The target is a BFN domain-containing protein from Actinomycetota.

Target sequence: MIEMELVGVRVELPASAPIVLLRESTDRGLFLPIFVGSAEATSIALAMDQVEPPRPITHDLLALVIQNLDAELQRVVVTEIRDKTFFAELHIRDGNGTKKISCRPSDAIAVALRMRTPIYVADEVLQQAGYHIPDDDDDQEEHVLAEFRDFLDDITPDDFLGEAL

Starting binder sequence: RPSRRLRRFLRSFGIPLDDPEETFNFFNILFIALVDSIDDEEEYEEIAERYEEFEEGLIEWLRQ

The two are predicted to dock like this:
């Protein structure tokens, strides 16, 4: 299992479902984009921005239930990808030991943020669906992002009318 | 129909030019990673506006 950090969530996209972006905590920094539902993406965004609604939304309630049952959310794990669908587990410890509860990655991430719980991804999932931002030496993410920013500053309509041949 | 400039950018990062879905995912990864470190609202808005213009063109390409 590889520990992941939540980079961000993009809630409104013109052509696709919202995206949650995880990043591997190691130097190589593989990224895992997970397509999620709009309600779940909004819930994740609220947690990232530390916005507290006047009443608990579903993921707040889920965290409260776990806490009020004197249980601990030890970790969440994105365990498998099958036919482009990601599966996750909550690992919850109580007085009887650790229970593994199957769920969507979006729900796992939403509750993990609220409870400050580590997020993991199985090695096989990263191998199948992970993205590498290529590096040409050891500090490359910052370089790639700088190139991307420069690329965006120079966009013209011609970038999409160019010859494909 | 990606321009020569866009294709050179994609090729330098090993992104397949014949896979529009992978290209779309890659650019969303770059955008989210880029804006994650930006605290200045004006700077964020400028980058987001430029990316939205780019993304509209990218989506048209994906839909061909």
């Amino acid at each position: 299992m590889i520990e992941m950090e939540l980079v961000g969530v993009r809630v409104e996209l013109p052509a696709s479902a919202p995206i949650v972006l995880l990043r591997e905590s190691t130097d190589r920094g593989l990224f895992l984009p997970i397509f999620v539902g709009s309600a779940e993406a909004t819930s994740i965004a609220l947690a990232m921005d530390q916005v507290e609604p006047p009443r608990p939304i579903t993921h707040d309630l889920l965290a409260l239930v776990i806490q009020n049952l004197d249980a601990e959310l030890q970790r969440v794990v994105v365990t498998e990808i099958r036919d482009k669908t990601f599966f996750a587990e909550l690992h919850i410890r109580d007085g009887n030991g650790t229970k593994k509860i199957s769920c969507r990655p979006s729900d796992a991430i939403a509750v993990a943020l609220r409870m400050r719980t580590p997020i993991y991804v199985a090695d096989e999932v990263l191998q199948q669906a992970g993205y590498h931002i290529p590096d040409d030496d050891d500090d490359q993410e910052e370089h790639v992002l700088a190139e991307f920013r420069d690329f965006l500053d120079d966009i013209t309509p011609d970038d999409f009318l160019g010859e494909a041949l | 129909r990606p321009s020569r400039r866009l294709r050179r950018f994609l090729r330098s990062f090993g992104i397949p030019l014949d896979d529009p879905e992978e290209t779309f995912n890659f650019f969303n990864i770059l955008f989210i990673a880029l804006v994650d470190s930006i605290d200045d609202e004006e700077e964020y808005e400028e980058i987001a506006e430029r990316y939205e213009e780019f993304e509209e063109g990218l989506i048209e390409w994906l839909r061909q």

All structures and changes in binding described here were computed, not measured.

## Round 1: F9Y

Phe9, in the binder's first helix, lay against the target's Glu147, Phe148 and Phe151. The predictions suggested that F9Y would make the binder more potent than the starting design, and this variant became the running best.

Tyr9 kept only the contact with Phe151, while binder Leu6 gained one with target Asp159. Tyrosine retains the aromatic ring and adds a hydroxyl, which may suit a partly exposed site, but the contacts did not explain the gain.

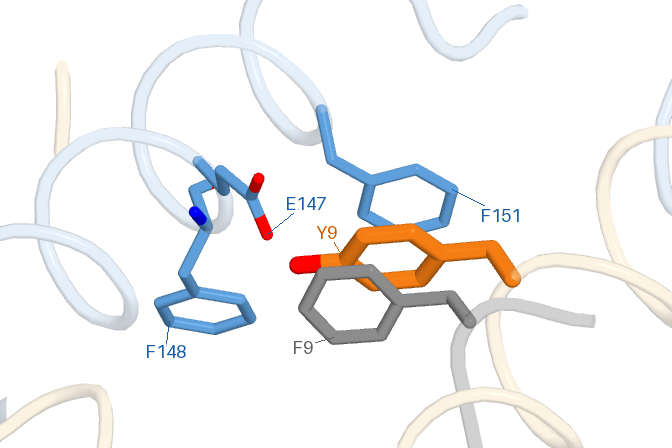
F9Y beside target Glu147, Phe148 and Phe151, with the old side chain gray, the new one orange and the target's residues blue. Throughout, dashed lines are the polar contacts of just the one model drawn; the text counts only contacts that most of the models share.

## Round 2: L6I+F31S

Binder Leu6 touched the target's Phe151, Asp159 and Phe160, and binder Phe31, in the second helix, rested against target Arg10. In the model, the L6I+F31S variant looked like a worse binder than the running best and was dropped.

Ile6 reached only Asp159, losing both aromatic partners. Ser31 formed a hydrogen bond with Arg10, but binder Asn28 lost its own bond to that arginine. Both replacements gave up hydrophobic contact, so either could have been responsible.

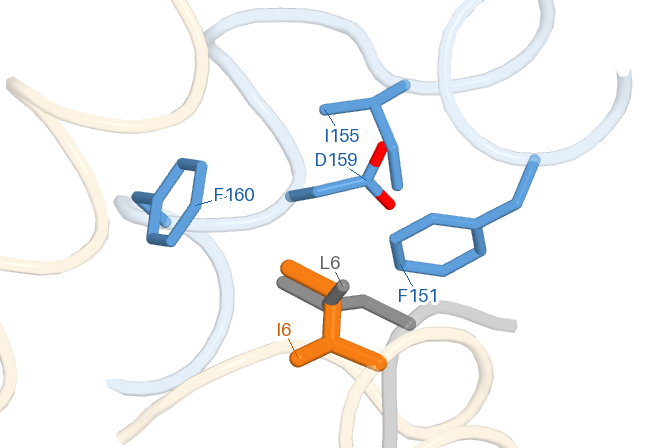
L6I with target Phe151, Ile155, Asp159 and Phe160.

## Round 3: E55Q

Glu55, in the binder's third helix, formed a salt bridge with target Arg10 and touched Pro14. The E55Q variant was predicted to bind about as well as the running best and was not kept.

Neutral Gln55 lost the salt bridge but stayed against Pro14. Binder Tyr44 gained a hydrogen bond to Arg10 as Asn28 lost one. The charge pair seemed dispensable, perhaps because exposed salt bridges compete with water and often contribute little.

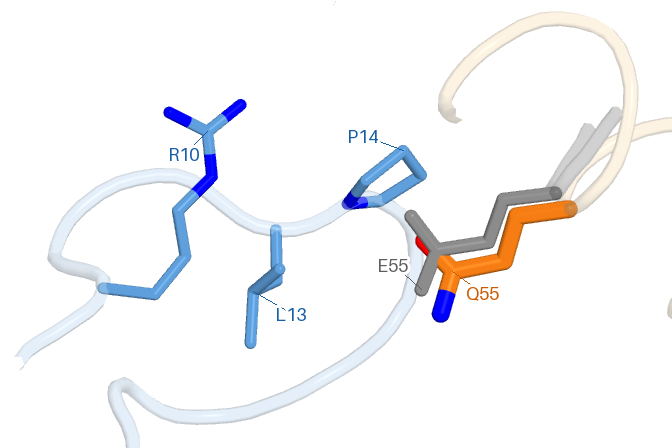
E55Q with target Arg10, Leu13 and Pro14.

## Round 4: A33G+E43A

Binder Ala33, in the second helix, sat against the target's Phe31 and Leu145. Binder Glu43, in the third, made a salt bridge with target Arg149. A33G+E43A was expected to leave the binder less potent than the running best and was discarded.

Gly33 only grazed its target neighbors, and Ala43 had no lasting partner. Glycine removes a methyl group from a hydrophobic patch and tends to destabilize helices, but the lost salt bridge may also have mattered.

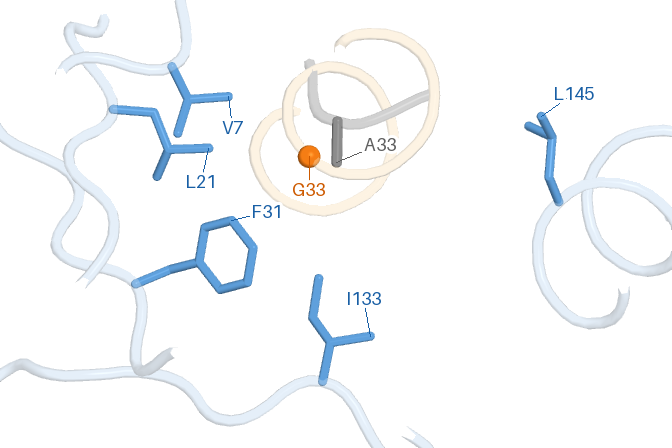
A33G with target Val7, Leu21, Phe31, Ile133 and Leu145.

## Round 5: L30V

Leu30, in the binder's second helix, spanned the target's Ile133 and Phe148. The L30V variant looked like a weaker binder in the predictions, so the running best stood.

Val30 still touched Phe148 but no longer reached Ile133. Valine is shorter and branches next to the backbone, which also makes it a poorer helix former. This lone replacement suggested that the site benefits from leucine's reach.

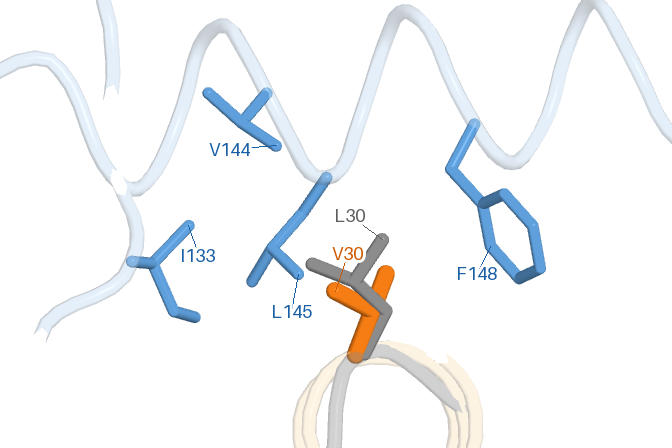
L30V with target Ile133, Val144, Leu145 and Phe148.

## Round 6: E56K

Glu56, in the binder's third helix, only brushed target Pro14. The E56K variant was modelled as about as good a binder as the running best, which stayed in place.

Lys56 made no consistent contact with the target. Reversing the charge probably mattered little because this side chain lay mostly outside the interface.

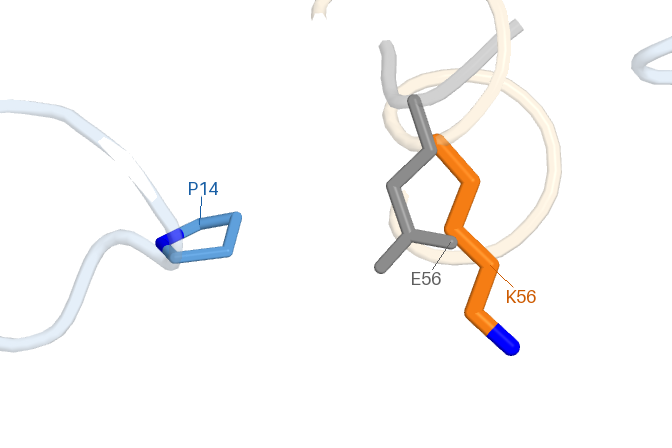
E56K near target Pro14.

## Round 7: F31Y

The ring of binder Phe31 lay against target Arg10. F31Y was predicted to leave potency roughly unchanged and was not carried forward.

Tyr31 kept the same contact, and its hydroxyl found no new partner. Either ring can lie along an arginine side chain, which may explain the tolerance. Serine in round 2 could not do this, although L6I clouded that comparison.

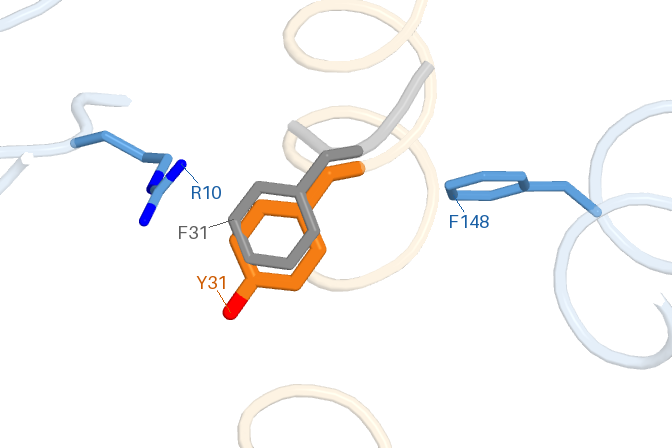
F31Y with target Arg10 and Phe148.

## Round 8: E21A+E55Y

Binder Glu21, in the second helix, formed a salt bridge with target Lys84. Binder Glu55 paired with target Arg10 and touched Pro14. The modelled E21A+E55Y variant looked neither better nor worse at binding than the running best and was set aside.

Both salt bridges disappeared. Ala21 found no partner, whereas Tyr55 lay against the target's Pro14 and Ala15. Either the bridges were worth little, as round 3 had suggested for Glu55, or the new ring contacts offset their loss.

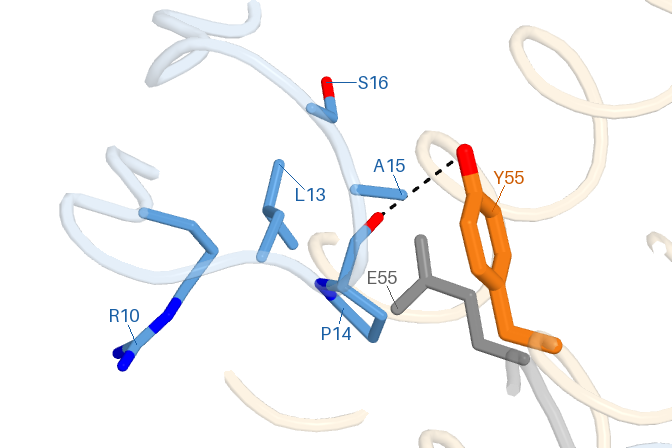
E55Y with target Arg10, Leu13, Pro14, Ala15 and Ser16.

## Round 9: N28Q+G57N

Binder Asn28, in the second helix, hydrogen-bonded to target Arg10 and touched Ile19. Binder Gly57, in the third, merely skimmed target Phe160. Predicted binding was better for N28Q+G57N, which became the running best.

Gln28 preserved both interactions with a longer side chain. Asn57 reached the target's Pro157 and Phe160, and binder Leu6 gained contact with target Ile155. Giving position 57 a side chain plausibly filled space and steadied the helix, but neither replacement was tested alone.

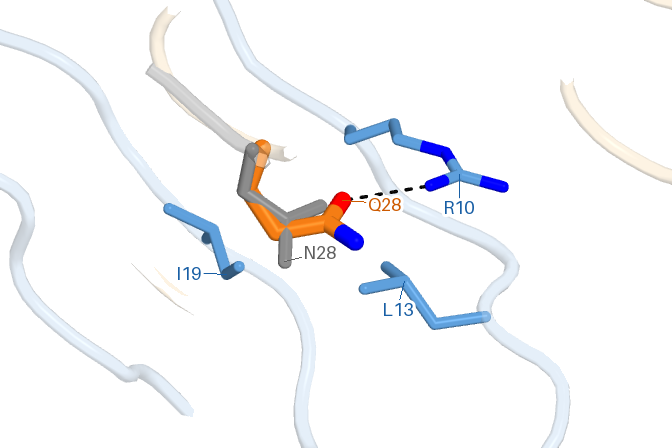
N28Q with target Arg10, Leu13 and Ile19.

## Round 10: Y51F+E55L

In the binder's third helix, Tyr51 touched the target's Arg10, Phe148 and Leu152, while Glu55 engaged Arg10 and Pro14. The model suggested that Y51F+E55L would make the binder less potent than the running best, and the pair was rejected.

Phe51 kept its hydrophobic partners but lost Arg10, and Leu55 had no regular target contact. The salt bridge had been expendable before, so the cost more likely came from losing Tyr51's hydroxyl, losing the Pro14 contact, or withdrawing both residues from Arg10 together.

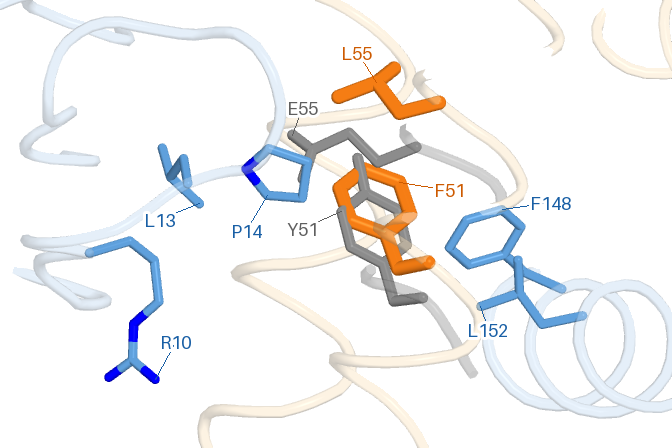
Y51F+E55L with target Arg10, Leu13, Pro14, Phe148 and Leu152.

## Round 11: S3N+E22R

Ser3, in the binder's opening loop, hydrogen-bonded to target Asp159 through both backbone and side chain. Binder Glu22, in the second helix, lay against target Tyr131 and hydrogen-bonded to it. The S3N+E22R variant looked like a better binder in the predictions and took over as the running best.

Asn3 bonded instead to the backbone of target Glu163, and Arg22 stayed against Tyr131 without the hydrogen bond. The contacts offered no clear explanation. Swapping a negative charge for a positive one may have suited this acidic target, although E56K had brought no gain at another position.

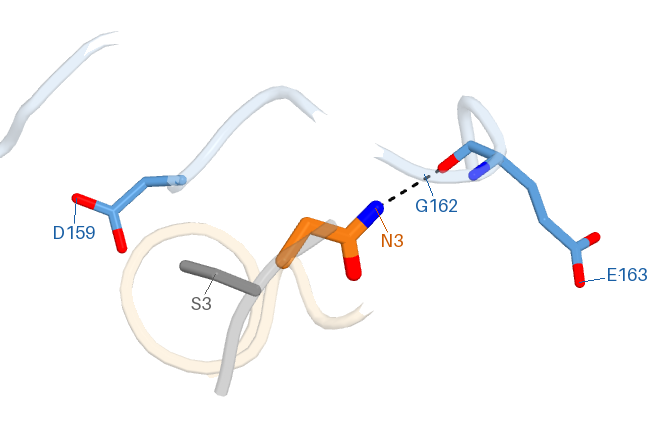
S3N with target Asp159, Gly162 and Glu163.

## Round 12: A33F+R50Q

Binder Ala33 now touched only target Leu145. Arg50, in the binder's third helix, hydrogen-bonded to the backbone of the target's Leu152 and Ile155. The A33F+R50Q variant was computed to bind less well than the running best and was dropped.

Phe33 reached the target's Phe31, Glu141 and Leu145, while Gln50 traded the backbone bonds for one to target Asp153. Arginine is well suited to gripping backbone carbonyls, so that loss may have outweighed the added packing. The ring may also have been too bulky.

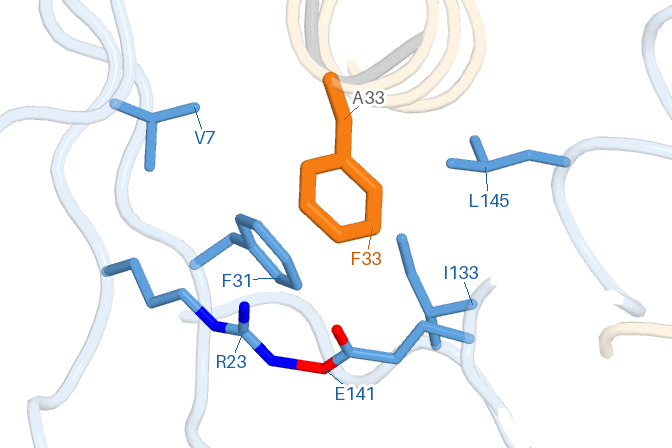
A33F with target Val7, Arg23, Phe31, Ile133, Glu141 and Leu145.

## Round 13: R5H+N25I

Arg5, in the binder's first helix, formed a salt bridge with target Asp159 and bonded to the backbone of Asp154. Binder Asn25, in the second, touched target Phe35 and hydrogen-bonded to Tyr131. R5H+N25I was expected to leave the binder about as potent as the running best and was not adopted.

His5, shorter and mostly uncharged, kept only glancing contacts. Ile25 lost the hydrogen bond but nestled against the target's Pro33, Phe35 and Tyr131. Better hydrophobic packing may have balanced the polar losses, or both changes may have mattered little.

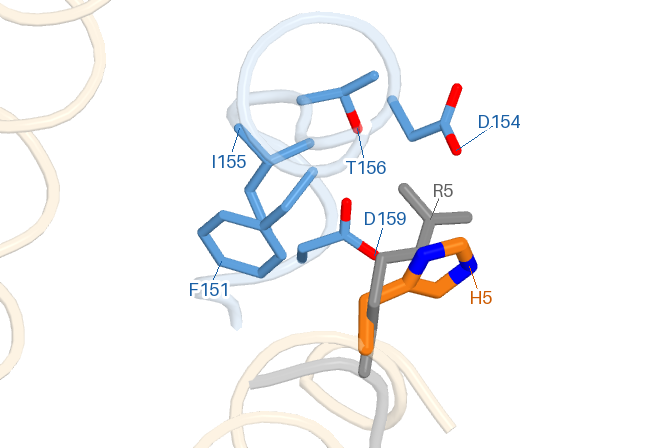
R5H with target Phe151, Asp154, Ile155, Thr156 and Asp159.

## Round 14: L30P+I47V+E55S

Binder Leu30 touched the target's Ile133 and Phe148, binder Ile47 in the third helix lay against target Arg149, and binder Glu55 engaged target Arg10 and Pro14. In the model, L30P+I47V+E55S looked like a far worse binder than the running best and was discarded.

Pro30 kept only Phe148, Val47 made faint contacts, and Ser55 lost its partners. Binder Asn25 and Gln28 also lost their hydrogen bonds to the target. Proline lacks the backbone hydrogen a helix needs, so distortion of the second helix was the likeliest cause, though it was not isolated.

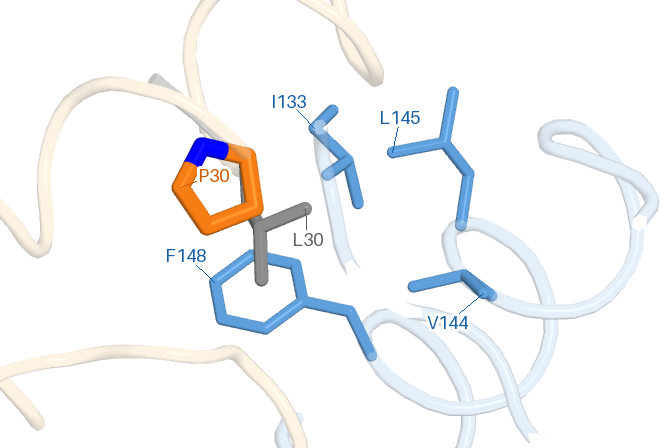
L30P with target Ile133, Val144, Leu145 and Phe148.

## Round 15: I47V

Binder Ile47 rested against target Arg149. On its own, I47V gave predicted binding about equal to that of the running best, which was retained.

Val47 still reached Arg149, so the extra carbon of isoleucine seemed unnecessary. This pointed to L30P, E55S or the combination as the source of the large loss in round 14.

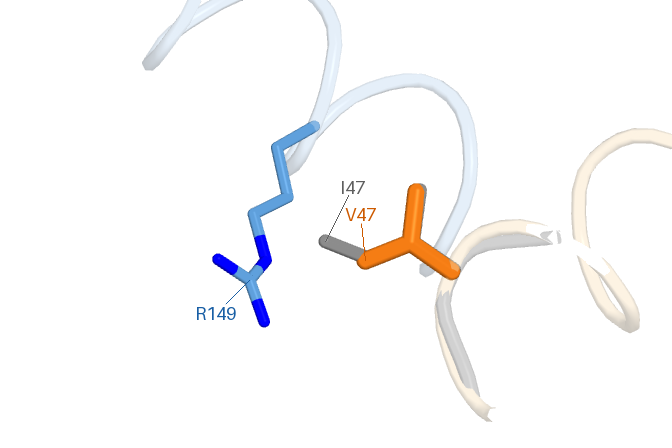
I47V beside target Arg149.

## Round 16: R5K+F24Y+A33L

Binder Arg5 touched the target's Asp154 and Asp159, forming a salt bridge with the latter. In the binder's second helix, Phe24 lay against target Ser16 and Phe35, and Ala33 against target Leu145. The predictions indicated that R5K+F24Y+A33L would make the binder more potent, and it became the running best.

Lys5 formed salt bridges with both aspartates, Leu33 touched the target's Phe31 as well as Leu145, and Tyr24 made only light contact. Leucine may have filled the site better than glycine or alanine without phenylalanine's bulk. The added charge pairing could also have helped, so no single replacement could be credited.

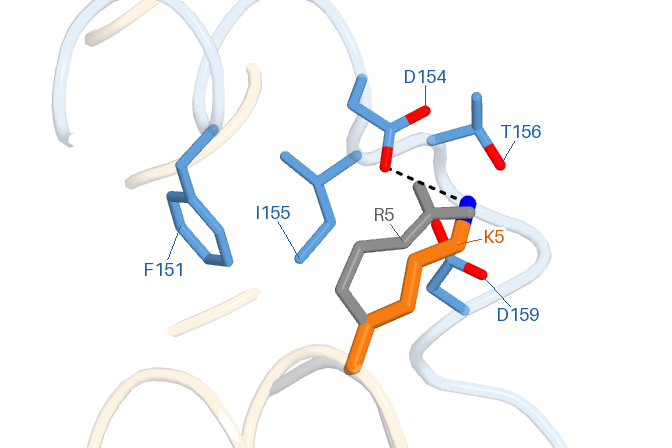
R5K with target Phe151, Asp154, Ile155, Thr156 and Asp159.

## Round 17: R63A

Arg63, near the end of the binder's third helix, scarcely reached target Ala15. The R63A variant looked neither better nor worse in predicted binding and was not kept.

Ala63 had no persistent target contact. Like position 56, this site was probably too peripheral to matter much.

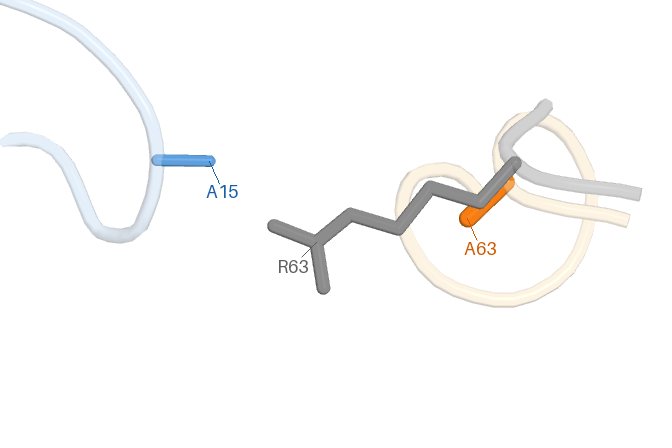
R63A near target Ala15.

## The best design and what the target favors

The best design overall came from round 16 and carried S3N+R5K+F9Y+E22R+F24Y+N28Q+A33L+G57N. It was predicted to bind far better than the starting design, and its interface was modelled with confidence.

Final binder sequence: RPNRKLRRYLRSFGIPLDDPERTYNFFQILFILLVDSIDDEEEYEEIAERYEEFEENLIEWLRQ

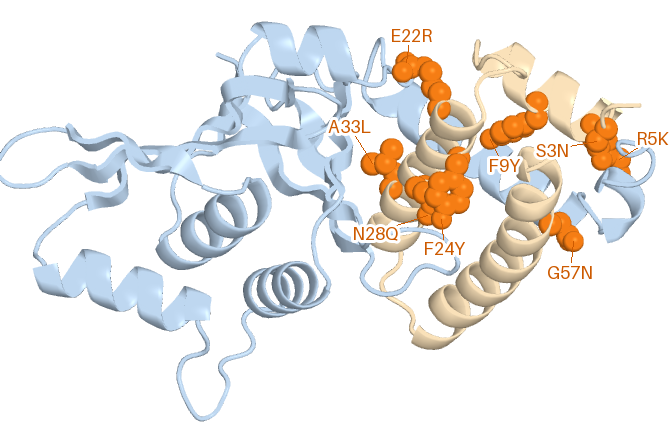
The final complex, with the target pale blue, the binder pale orange and the side chains that differ from the start as orange spheres.

The predictions favored a hydrophobic core centered on the binder's second helix. Binder Ile29 and Ile32 covered the target's strands around Leu21, while Phe27, Leu30, Leu33 and Leu34 met its helical face around Leu145 and Phe148. Binder Leu6, Tyr9, Tyr51, Phe54 and Leu58 extended that cover across target Phe148, Phe151, Leu152 and Phe160. Many of these positions were never varied, so their importance was inferred from contacts. The clearest single-replacement evidence favored tyrosine over phenylalanine at binder position 9 and leucine over valine at 30, while combined replacements pointed to a medium-sized aliphatic side chain at 33.

Around this core, the favored designs met target Arg10 with an amide at binder position 28, an aromatic ring at 31 and tyrosine at 51. They placed a positive charge at 5 beside target Asp154 and Asp159, an arginine at 50 against the target's backbone, and a glutamate at 43 beside target Arg149. Binder positions 47, 56 and 63 tolerated the changes tried, and 55 did not need its charge in the variants that kept contact with target Pro14.

The predictions argued most strongly against the variant with proline in the second helix. They also disfavored shortening binder Leu30 and, less certainly because the replacements came in pairs, placing isoleucine at 6, serine at 31, or glycine or phenylalanine at 33, giving up Glu43 or Arg50, or withdrawing both Tyr51 and Glu55 from target Arg10.